Designing an antibody against a Flavobacteriales DUF4286 protein

This site mixes greasy and charged chemistry. Proline, leucine and aromatic side chains lie among glutamates, lysines and an aspartate, spread over loops, helices and a little strand. A binder has to cover the hydrophobic parts without leaving polar groups buried and unpartnered.

The target was a DUF4286 domain-containing protein: MKYGQIFSYRLEFNSKEEYMEKWVKPYAEPIAKVSGLISKVWMSNHEDLYSSFYLWETKEDLDNFMNSPIVAELAQLPFVKDLNIVSIPVVNEASEITRGI

The starting antibody Fv was: VH: QVQLVQSGAEVKKPGASVKVSCRASGYTSDNFAASWVRQAPGQGLEWMGWIIPVFGRTDYSQKLQGRVTMTTDTSTNTVYMELRTLQSDDTAVYYCARPEVSDGDDLDVDLMDVWGQGTTVTVSS VL: DVVMTQSPLSLPVTLGQPASISCRSSQSLLSLLGKYYLNWFQQGPGQSPRRLIYKASNRASGVPDRFSGSGSGTDFTLKISRVEAEDVGVYYCMQDIKARPTFGGGTKVEIK

In silico complex, binder last:
């Protein structure tokens, strides 16, 4: 069963350049290599609101990621505040209609 | 039980460097952050920087940028703080602090739960 | 940097009586999720700091219930309901709403 996952957080950055350097550059390639990740969408207003949507092949893949060194580091970064994660099963039939899967 | 044990006191001359170690025991993994805080005699607490051992990410206070380097040895669950080009006003007690080993549900980790015993560094000519 | 201002600098107290320490920040410590990123630390004579309070009002593990934190926005208070001899030392507030935390200047609590 596919799972959707939403990360919401604050990042203490003063520019889009800092966001790309301190957040995207260190983590995008490691995250792209995580087993069972179908896609990730990065969302930001480049001020005080940041979010990411992850689409996972299975709940097991999601759970393995949550226990990974990557998430362990993210949870401890001092410039990351208000980290909140919601994980929900994908409604396959509806999502196929709108090309979400 | 989580414990942080720091290396012993050091006496240094101006211009030298010091490297203080902080070894953690009682953790189930080696991926916990470390913060360094110093306290000059009779003064308050001054944050120096942090390191996250997983990828070796660091940040340092602006005052110390260029003079401080924090590193890890994950095989021994040890973090190091090196301060270079020592001056007399670097005389202080240097503390490491790390998160408590907690249940896995809190994703907003507090970084200064457990403190080492402190390492006195004296810089004198 | 967020400036943290403590008062008083020195607080003589009587055993068994309440004590109160004030901390003010130069900007709000409130997050979008309603958390106050304010900590209190206690440092006894010759000892390492110990965290007493996190997120403004939560006691750290092993901290007696005579310690309590309160406040909102920029104004925070640490209270000791009944001072004991072991409570002597210097108390520091610290903000961690920013990646680079800052400490208050400290309040020295001593028995008068």
């Amino acid at each position: 069963m596919k799972y959707g996952q939403i990360f919401s957080y604050r990042l203490e950055f003063n520019s889009k350049e800092e966001y790309m350097e301190k957040w995207v550059k260190p983590y995008a390639e490691p995250i792209a290599k995580v087993s069972g990740l179908i896609s990730k969408v990065w969302m930001s207003n480049h001020e005080d609101l940041y979010s990411s949507f992850y689409l996972w092949e299975t709940k097991e893949d999601l759970d393995n990621f949550m226990n990974s060194p990557i998430v362990a580091e993210l949870a401890q970064l001092p410039f990351v505040k208000d980290l909140n994660i919601v994980s929900i099963p994908v409604v396959n039939e509806a999502s196929e209609i709108t090309r979400g899967i | 039980q989580v414990q942080l044990v720091q290396s012993g006191a050091e006496v240094k001359k101006p211009g030298a460097s010091v490297k203080v170690s902080c070894r953690a025991s009682g953790y189930t993994s080696d991926n916990f952050a470390a913060s360094w805080v110093r306290q000059a005699p009779g003064q308050g607490l001054e944050w120096m920087g942090w390191i996250i051992p997983v990828f070796g990410r660091t940040d340092y206070s602006q005052k110390l940028q260029g003079r401080v380097t924090m590193t890890t040895d994950t095989s021994t669950n040890t973090v190091y703080m090196e301060l270079r080009t020592l001056q007399s006003d670097d005389t202080a007690v240097y503390y490491c602090a790390r998160p408590e080993v907690s249940d896995g549900d809190d994703l907003d980790v507090d970084l200064m739960d457990v403190w080492g015993q402190g390492t006195t560094v004296t810089v004198s000519s | 940097d967020v400036v943290m201002t403590q008062s008083p600098l020195s607080l003589p107290v009587t055993l068994g009586q309440p004590a109160s320490i004030s901390c003010r920040s130069s900007q709000s410590l409130l997050s979008l999720l309603g958390k106050y990123y304010l900590n209190w630390f206690q440092q006894g004579p010759g000892q390492s700091p110990r965290r007493l309070i996190y997120k403004a009002s939560n006691r750290a593990s092993g901290v007696p219930d005579r310690f309590s934190g309160s406040g909102s926005g920029t104004d925070f208070t640490l209270k000791i309901s009944r001072v004991e001899a072991e409570d002597v030392g210097v108390y520091y507030c610290m903000q961690d709403i920013k990646a680079r935390p800052t400490f208050g200047g400290g309040t020295k609590v001593e028995i008068k």

All structures and outcomes here come from computed predictions of the interface, and no affinity was measured. Numbering runs sequentially along each chain. Antibody residues are marked VH or VL, and unmarked residues belong to the target. Each design was built from, and compared with, the best design so far.

1. VH F55W + VL D96Y + VL A99Y put large aromatics into CDR-H2 and CDR-L3. VH Phe55 had packed against Tyr27 and Glu73, VL Asp96 had a backbone hydrogen bond with Lys81, and VL Ala99 lay against Pro78 and Phe79. Predicted affinity fell sharply. No reliable pose emerged, so crowding is only a plausible explanation.

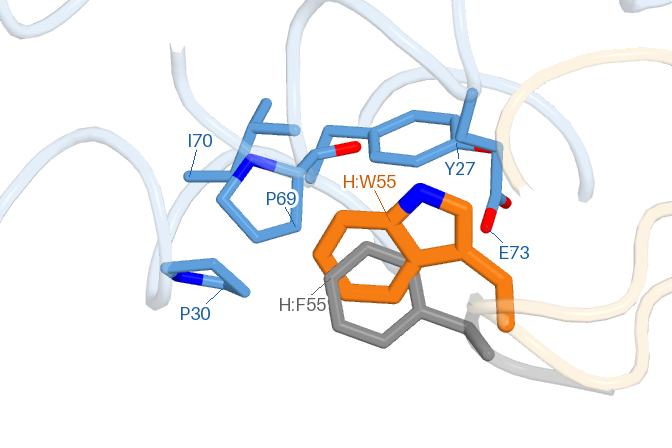
VH F55W laid onto the earlier pose near Tyr27 and Glu73, with the old side chain gray, the new one orange and target residues blue. Throughout, dashed lines are the polar contacts of just the one model drawn; a bond that most other predictions lack is treated as absent in the text.

2. VH R57K + VH P99A altered an arginine that hydrogen-bonded to Tyr27 and the Lys22 backbone, and a CDR-H3 proline that grazed Gln76. The result was a large predicted loss, with no dependable pose. Lysine may not reproduce arginine's contacts, or the proline may have shaped its loop.

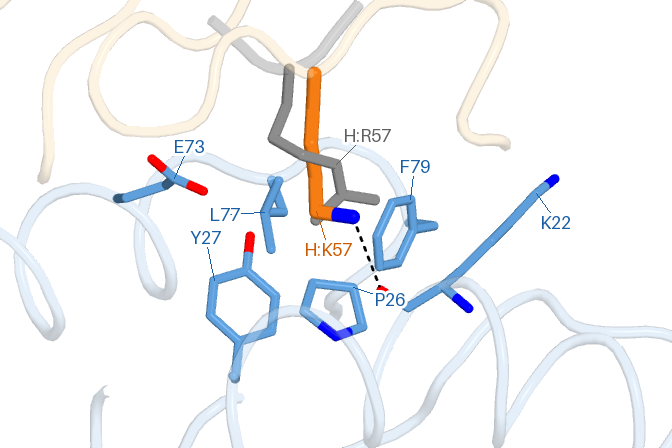
VH R57K beside Lys22, Tyr27 and Phe79.

3. VL S31H + VL K35Y changed CDR-L1, where VL Ser31 hydrogen-bonded to Asp82 and VL Lys35 brushed it. The pair was predicted to weaken binding. The pose was uncertain, but removing a positive charge near Asp82 could have contributed.

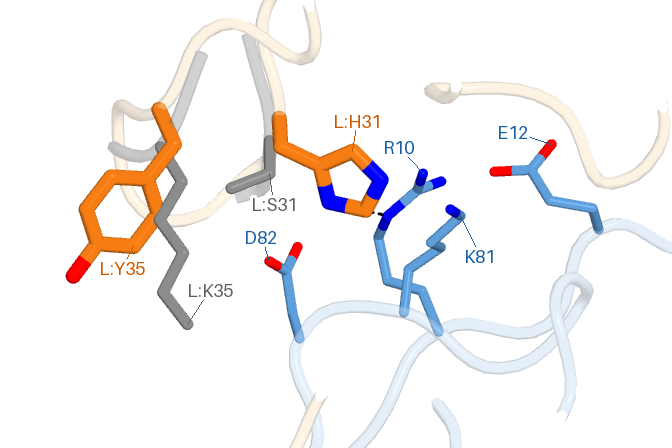
VL S31H + VL K35Y near Lys81 and Asp82.

4. VH I52T + VH R57F + VL K98Q replaced the isoleucine against Glu73 and Gln76, the arginine bonded to Lys22 and Tyr27, and a lysine resting on Glu12. Predicted affinity rose, making this the best design so far. VH Thr52 hydrogen-bonded to Glu73 and touched Leu77, VH Phe57 packed on Pro26 and Tyr27, and VL Gln98 made only glancing contact. A hydroxyl by the acid and a ring on the hydrophobic patch both make chemical sense, though their contributions cannot be separated.

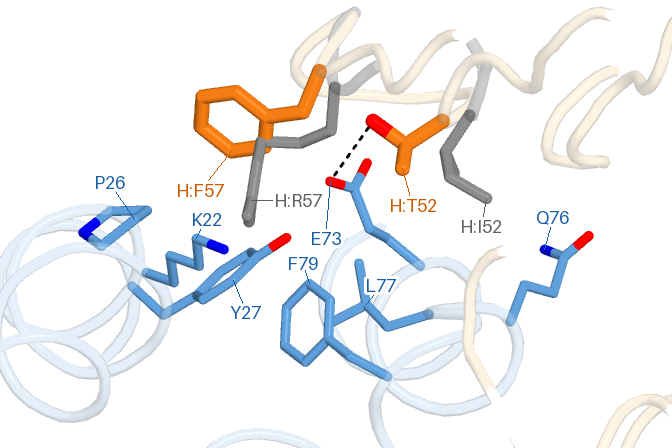
VH R57F + VH I52T among Pro26, Tyr27, Glu73 and Leu77.

5. VH T52E + VH P99E put acids in place of the threonine bonded to Glu73 and the proline against Gln76. Predicted affinity decreased steeply. No trustworthy pose was found, but repulsion between VH Glu52 and Glu73 is a reasonable suspect.

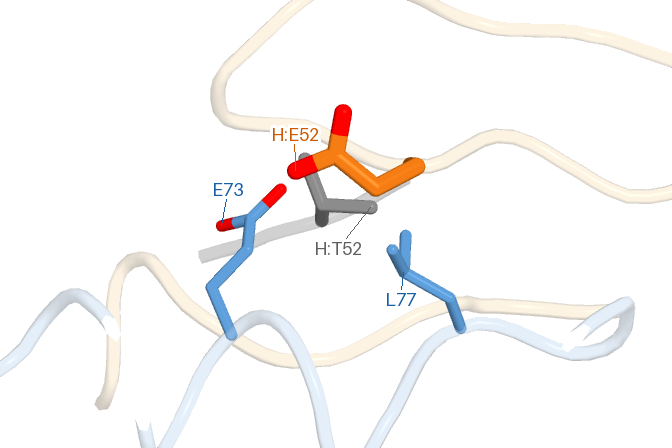
VH T52E near Glu73 and Leu77.

6. VH P53E + VH F55M + VL L33K changed a proline on Glu73, the phenylalanine against Tyr27, Pro30 and Glu73, and a leucine on Asp82. This was predicted to diminish binding. VH Met55 and VL Lys33 kept the old contacts, while VH Glu53 scarcely reached Glu73. Trading snug packing for a like charge may have been the cost.

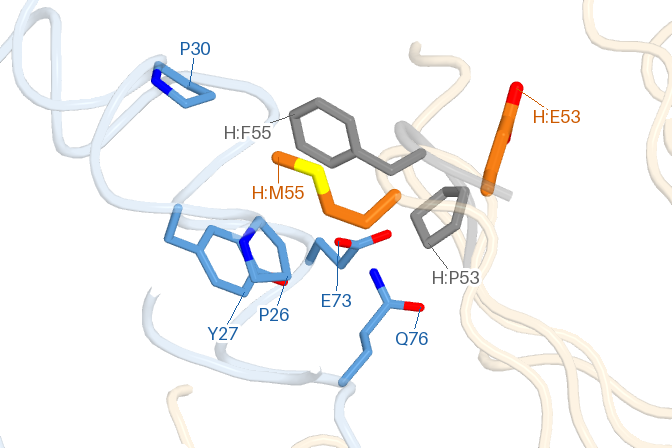
VH F55M + VH P53E near Tyr27, Pro30 and Glu73.

7. VH L111I + VL D96L reshaped the CDR-H3 leucine on Gln76 and Pro78 and replaced the aspartate whose backbone bonded to Lys81. A large predicted loss followed, without a credible pose. Isoleucine's earlier branch might fit poorly, or the acid might have been useful near Lys81.

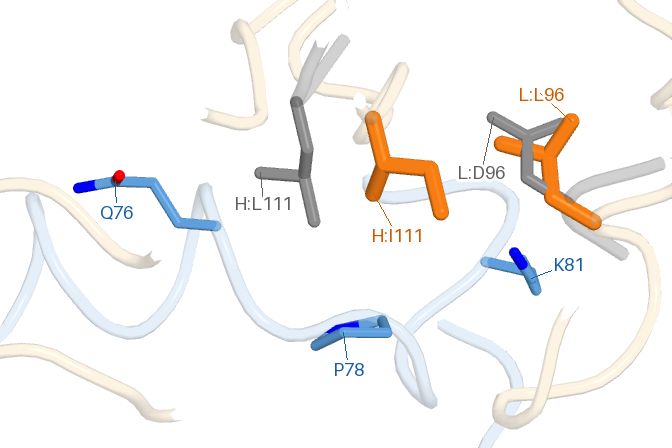
VL D96L + VH L111I by Gln76, Pro78 and Lys81.

8. VH N31R + VH A33R brought arginines into CDR-H1. Both old residues had backbone hydrogen bonds with Gln76, and VH Asn31 also touched Pro69. Predicted affinity fell a long way, and the pose could not be established. Long cationic side chains may suit the uncharged surface around Gln76 poorly.

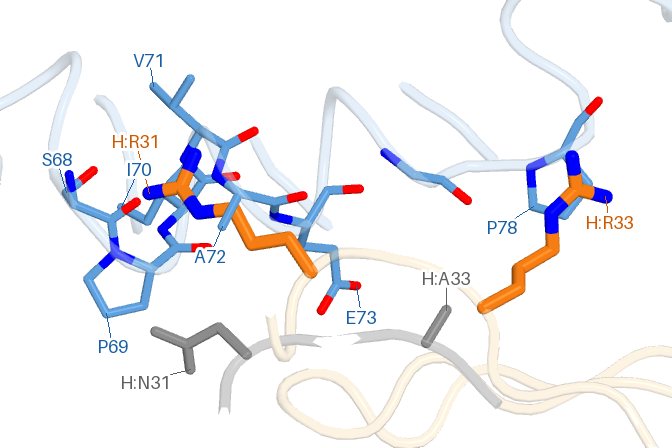
VH N31R + VH A33R laid onto the earlier pose near Pro69, Gln76 and Pro78.

9. VH F55H + VL I97Q swapped the phenylalanine spanning Tyr27, Pro30 and Glu73, and a CDR-L3 isoleucine whose backbone bonded to Arg10. The pair was predicted to boost binding greatly and was carried forward. VH His55 packed on Pro26 and Tyr27, and its side chain now hydrogen-bonded to Glu73. VL Gln97 kept the backbone bond, while VL Ser31 lost its bond to Asp82. Histidine plausibly serves both the hydrophobic patch and the acid, although the VL mutation may share the credit.

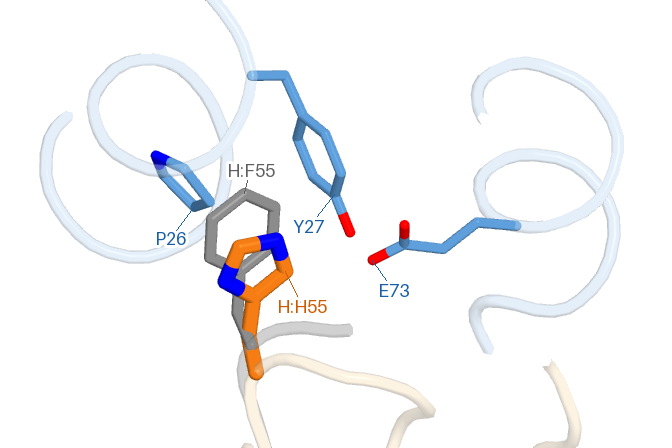
VH F55H with Pro26, Tyr27 and Glu73, the old binder laid onto the new pose.

10. VH N31S + VH A33Y replaced an asparagine that by now only skimmed Gln76 and the alanine packed against it. Predicted affinity increased, and both mutations were kept. VH Ser31 made no lasting contact, whereas VH Tyr33 retained the backbone bond to Gln76 and reached Pro78. VH Thr52 and VL Ala99 also gained contact with Pro78, and VH Phe57 with Phe79. Aromatic rings pack well on proline, so better coverage there is a likely reason.

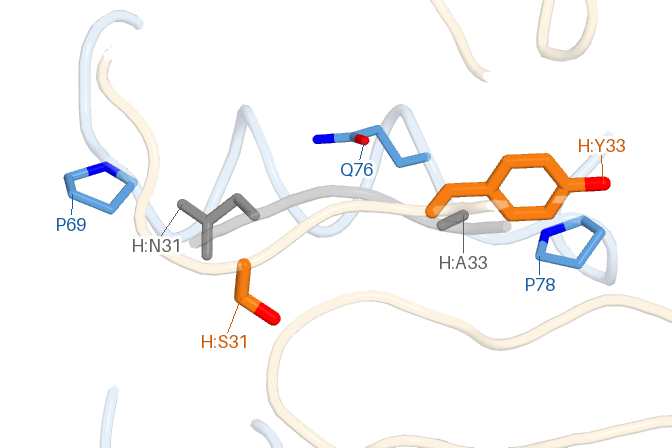
VH A33Y + VH N31S near Pro69, Gln76 and Pro78.

11. VH W50R + VL L32Y + VL L33V altered the tryptophan on Pro78 and Phe79 and the leucines on Asp82, with VL Leu33 also touching Asn84. They were predicted to weaken binding severely. No reliable pose remained, perhaps because a charge replaced a ring on hydrophobic surface.

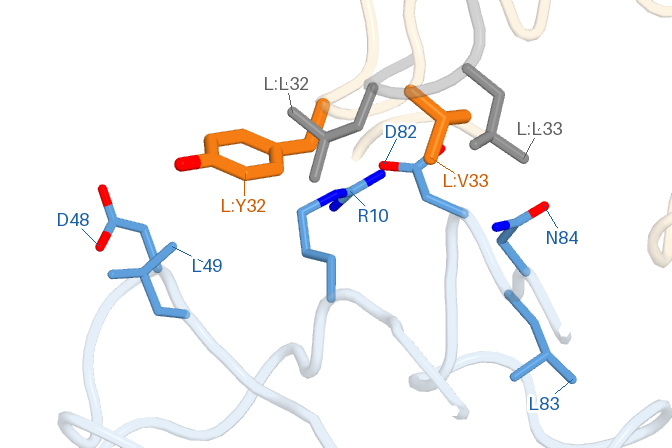
VL L32Y + VL L33V laid onto the earlier pose near Arg10, Asp82 and Asn84.

12. VH L111Q + VL A99L changed two neighbors of Pro78: the leucine also touched Gln76, and the alanine also touched Phe79. Predicted affinity decreased sharply, leaving the pose unresolved. Glutamine may have been too polar, or leucine too large for the alanine's space.

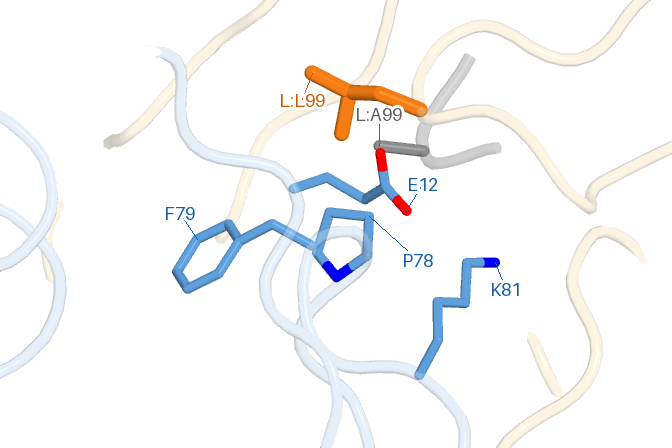
VL A99L among Glu12, Pro78 and Phe79.

13. VH W50P + VL L33Q removed the indole on Pro78 and Phe79 and the leucine on Asp82 and Asn84. The predicted loss was large, with no convincing pose. Proline cannot cover what tryptophan did and may distort the backbone.

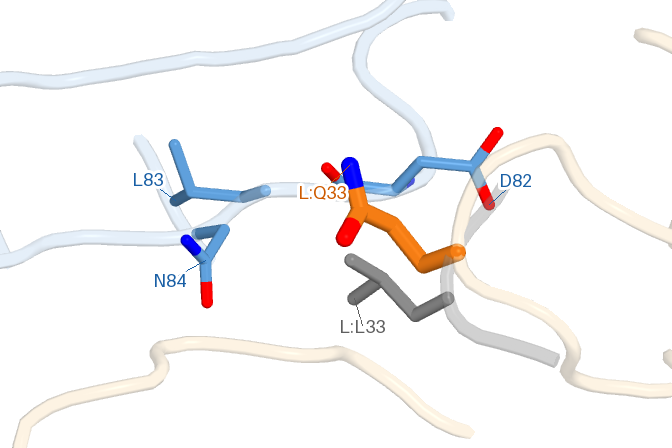
VL L33Q laid onto the earlier pose beside Asp82, Leu83 and Asn84.

14. VL S31N + VL Y37H + VL A99W changed a serine grazing Asp82, a tyrosine that packed on Lys81 and hydrogen-bonded to Asp82, and the alanine on Pro78 and Phe79. This was predicted to diminish binding heavily. The pose was uncertain, but histidine may fall short of Asp82, and tryptophan may crowd the interface.

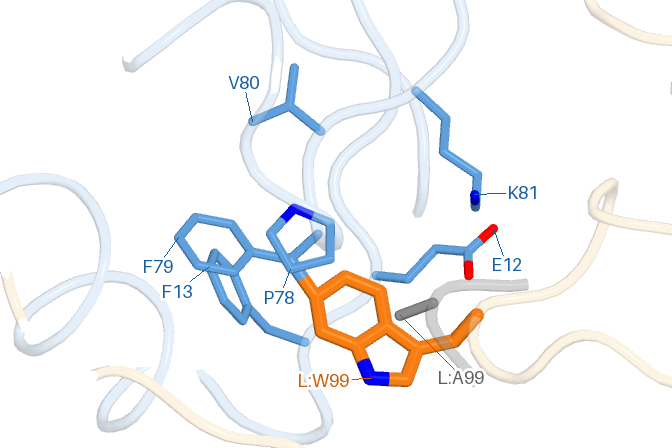
VL A99W near Glu12, Pro78, Phe79 and Lys81.

15. VH P53A + VH L107F trimmed the proline on Glu73 and Gln76 and enlarged the CDR-H3 leucine on Leu83 and Ile85. Predicted affinity fell steeply. VH Ala53 lost steady contact, VH Phe107 left Leu83 to pack on Met66, Val71 and Ile85, and VH Tyr33 lost its bond to Gln76. The new packing apparently could not offset the loosening around Gln76.

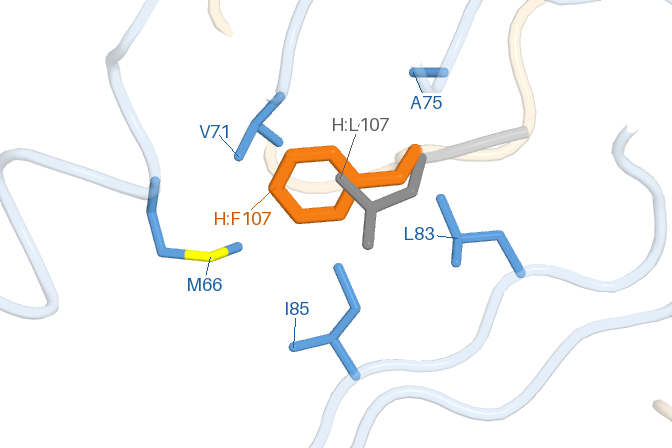
VH L107F among Met66, Val71, Leu83 and Ile85.

16. VH Y33K + VL L33G replaced the tyrosine on Gln76 and Pro78 and the leucine on Asp82 and Asn84. The outcome was a large predicted loss with no dependable pose. Lysine may be a poor cover for Pro78, and glycine offers no side chain to pack.

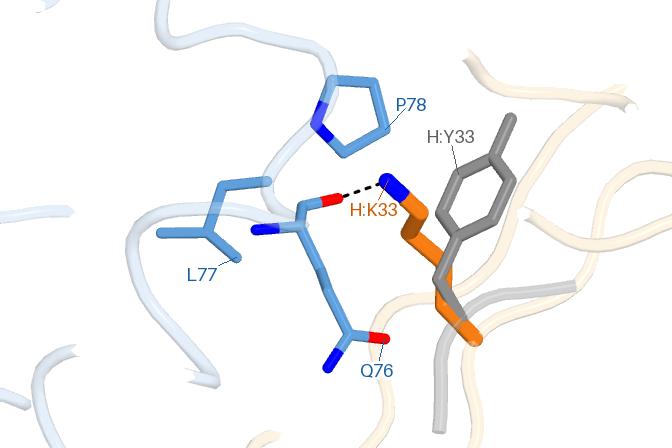
VH Y33K beside Gln76, Leu77 and Pro78.

Design 10 was the best overall, with a confidently modelled interface and a large predicted gain over the start. It carried VH N31S + A33Y + I52T + F55H + R57F and VL I97Q + K98Q.

Its sequence was: VH: QVQLVQSGAEVKKPGASVKVSCRASGYTSDSFYASWVRQAPGQGLEWMGWITPVHGFTDYSQKLQGRVTMTTDTSTNTVYMELRTLQSDDTAVYYCARPEVSDGDDLDVDLMDVWGQGTTVTVSS VL: DVVMTQSPLSLPVTLGQPASISCRSSQSLLSLLGKYYLNWFQQGPGQSPRRLIYKASNRASGVPDRFSGSGSGTDFTLKISRVEAEDVGVYYCMQDQQARPTFGGGTKVEIK

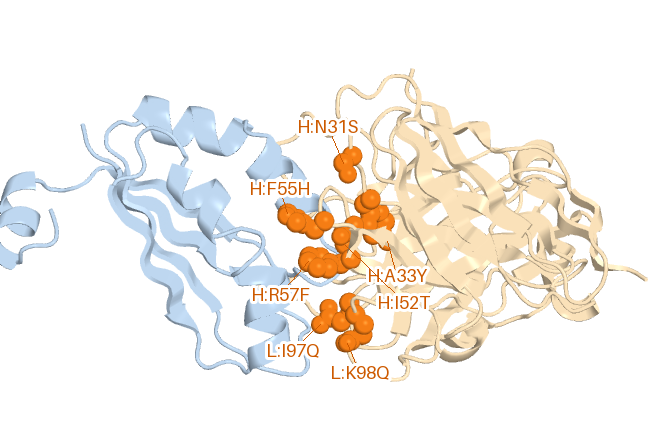
The final complex, with the target pale blue, the binder pale orange and the mutated side chains as orange spheres.

Every design changed several residues, so lessons about single positions remain inferences. The predictions favor hydrophobic cover around Pro78 and Phe79, supplied by aromatics at VH 33, 50 and 57, leucine at VH 111 and a small alanine at VL 99. Near Tyr27 and Glu73, they favor a compact polar ring at VH 55, with threonine at VH 52 and proline at VH 53. VH Leu107 covers Leu83 and Ile85, while VL Tyr37, Leu32 and Leu33 hold Asp82 and VL Asp96 sits by Lys81. The predictions argue against acids beside Glu73, positive charges at VH 33 or 50, bulk at VL 99 and hydrophobic replacements for VL Asp96.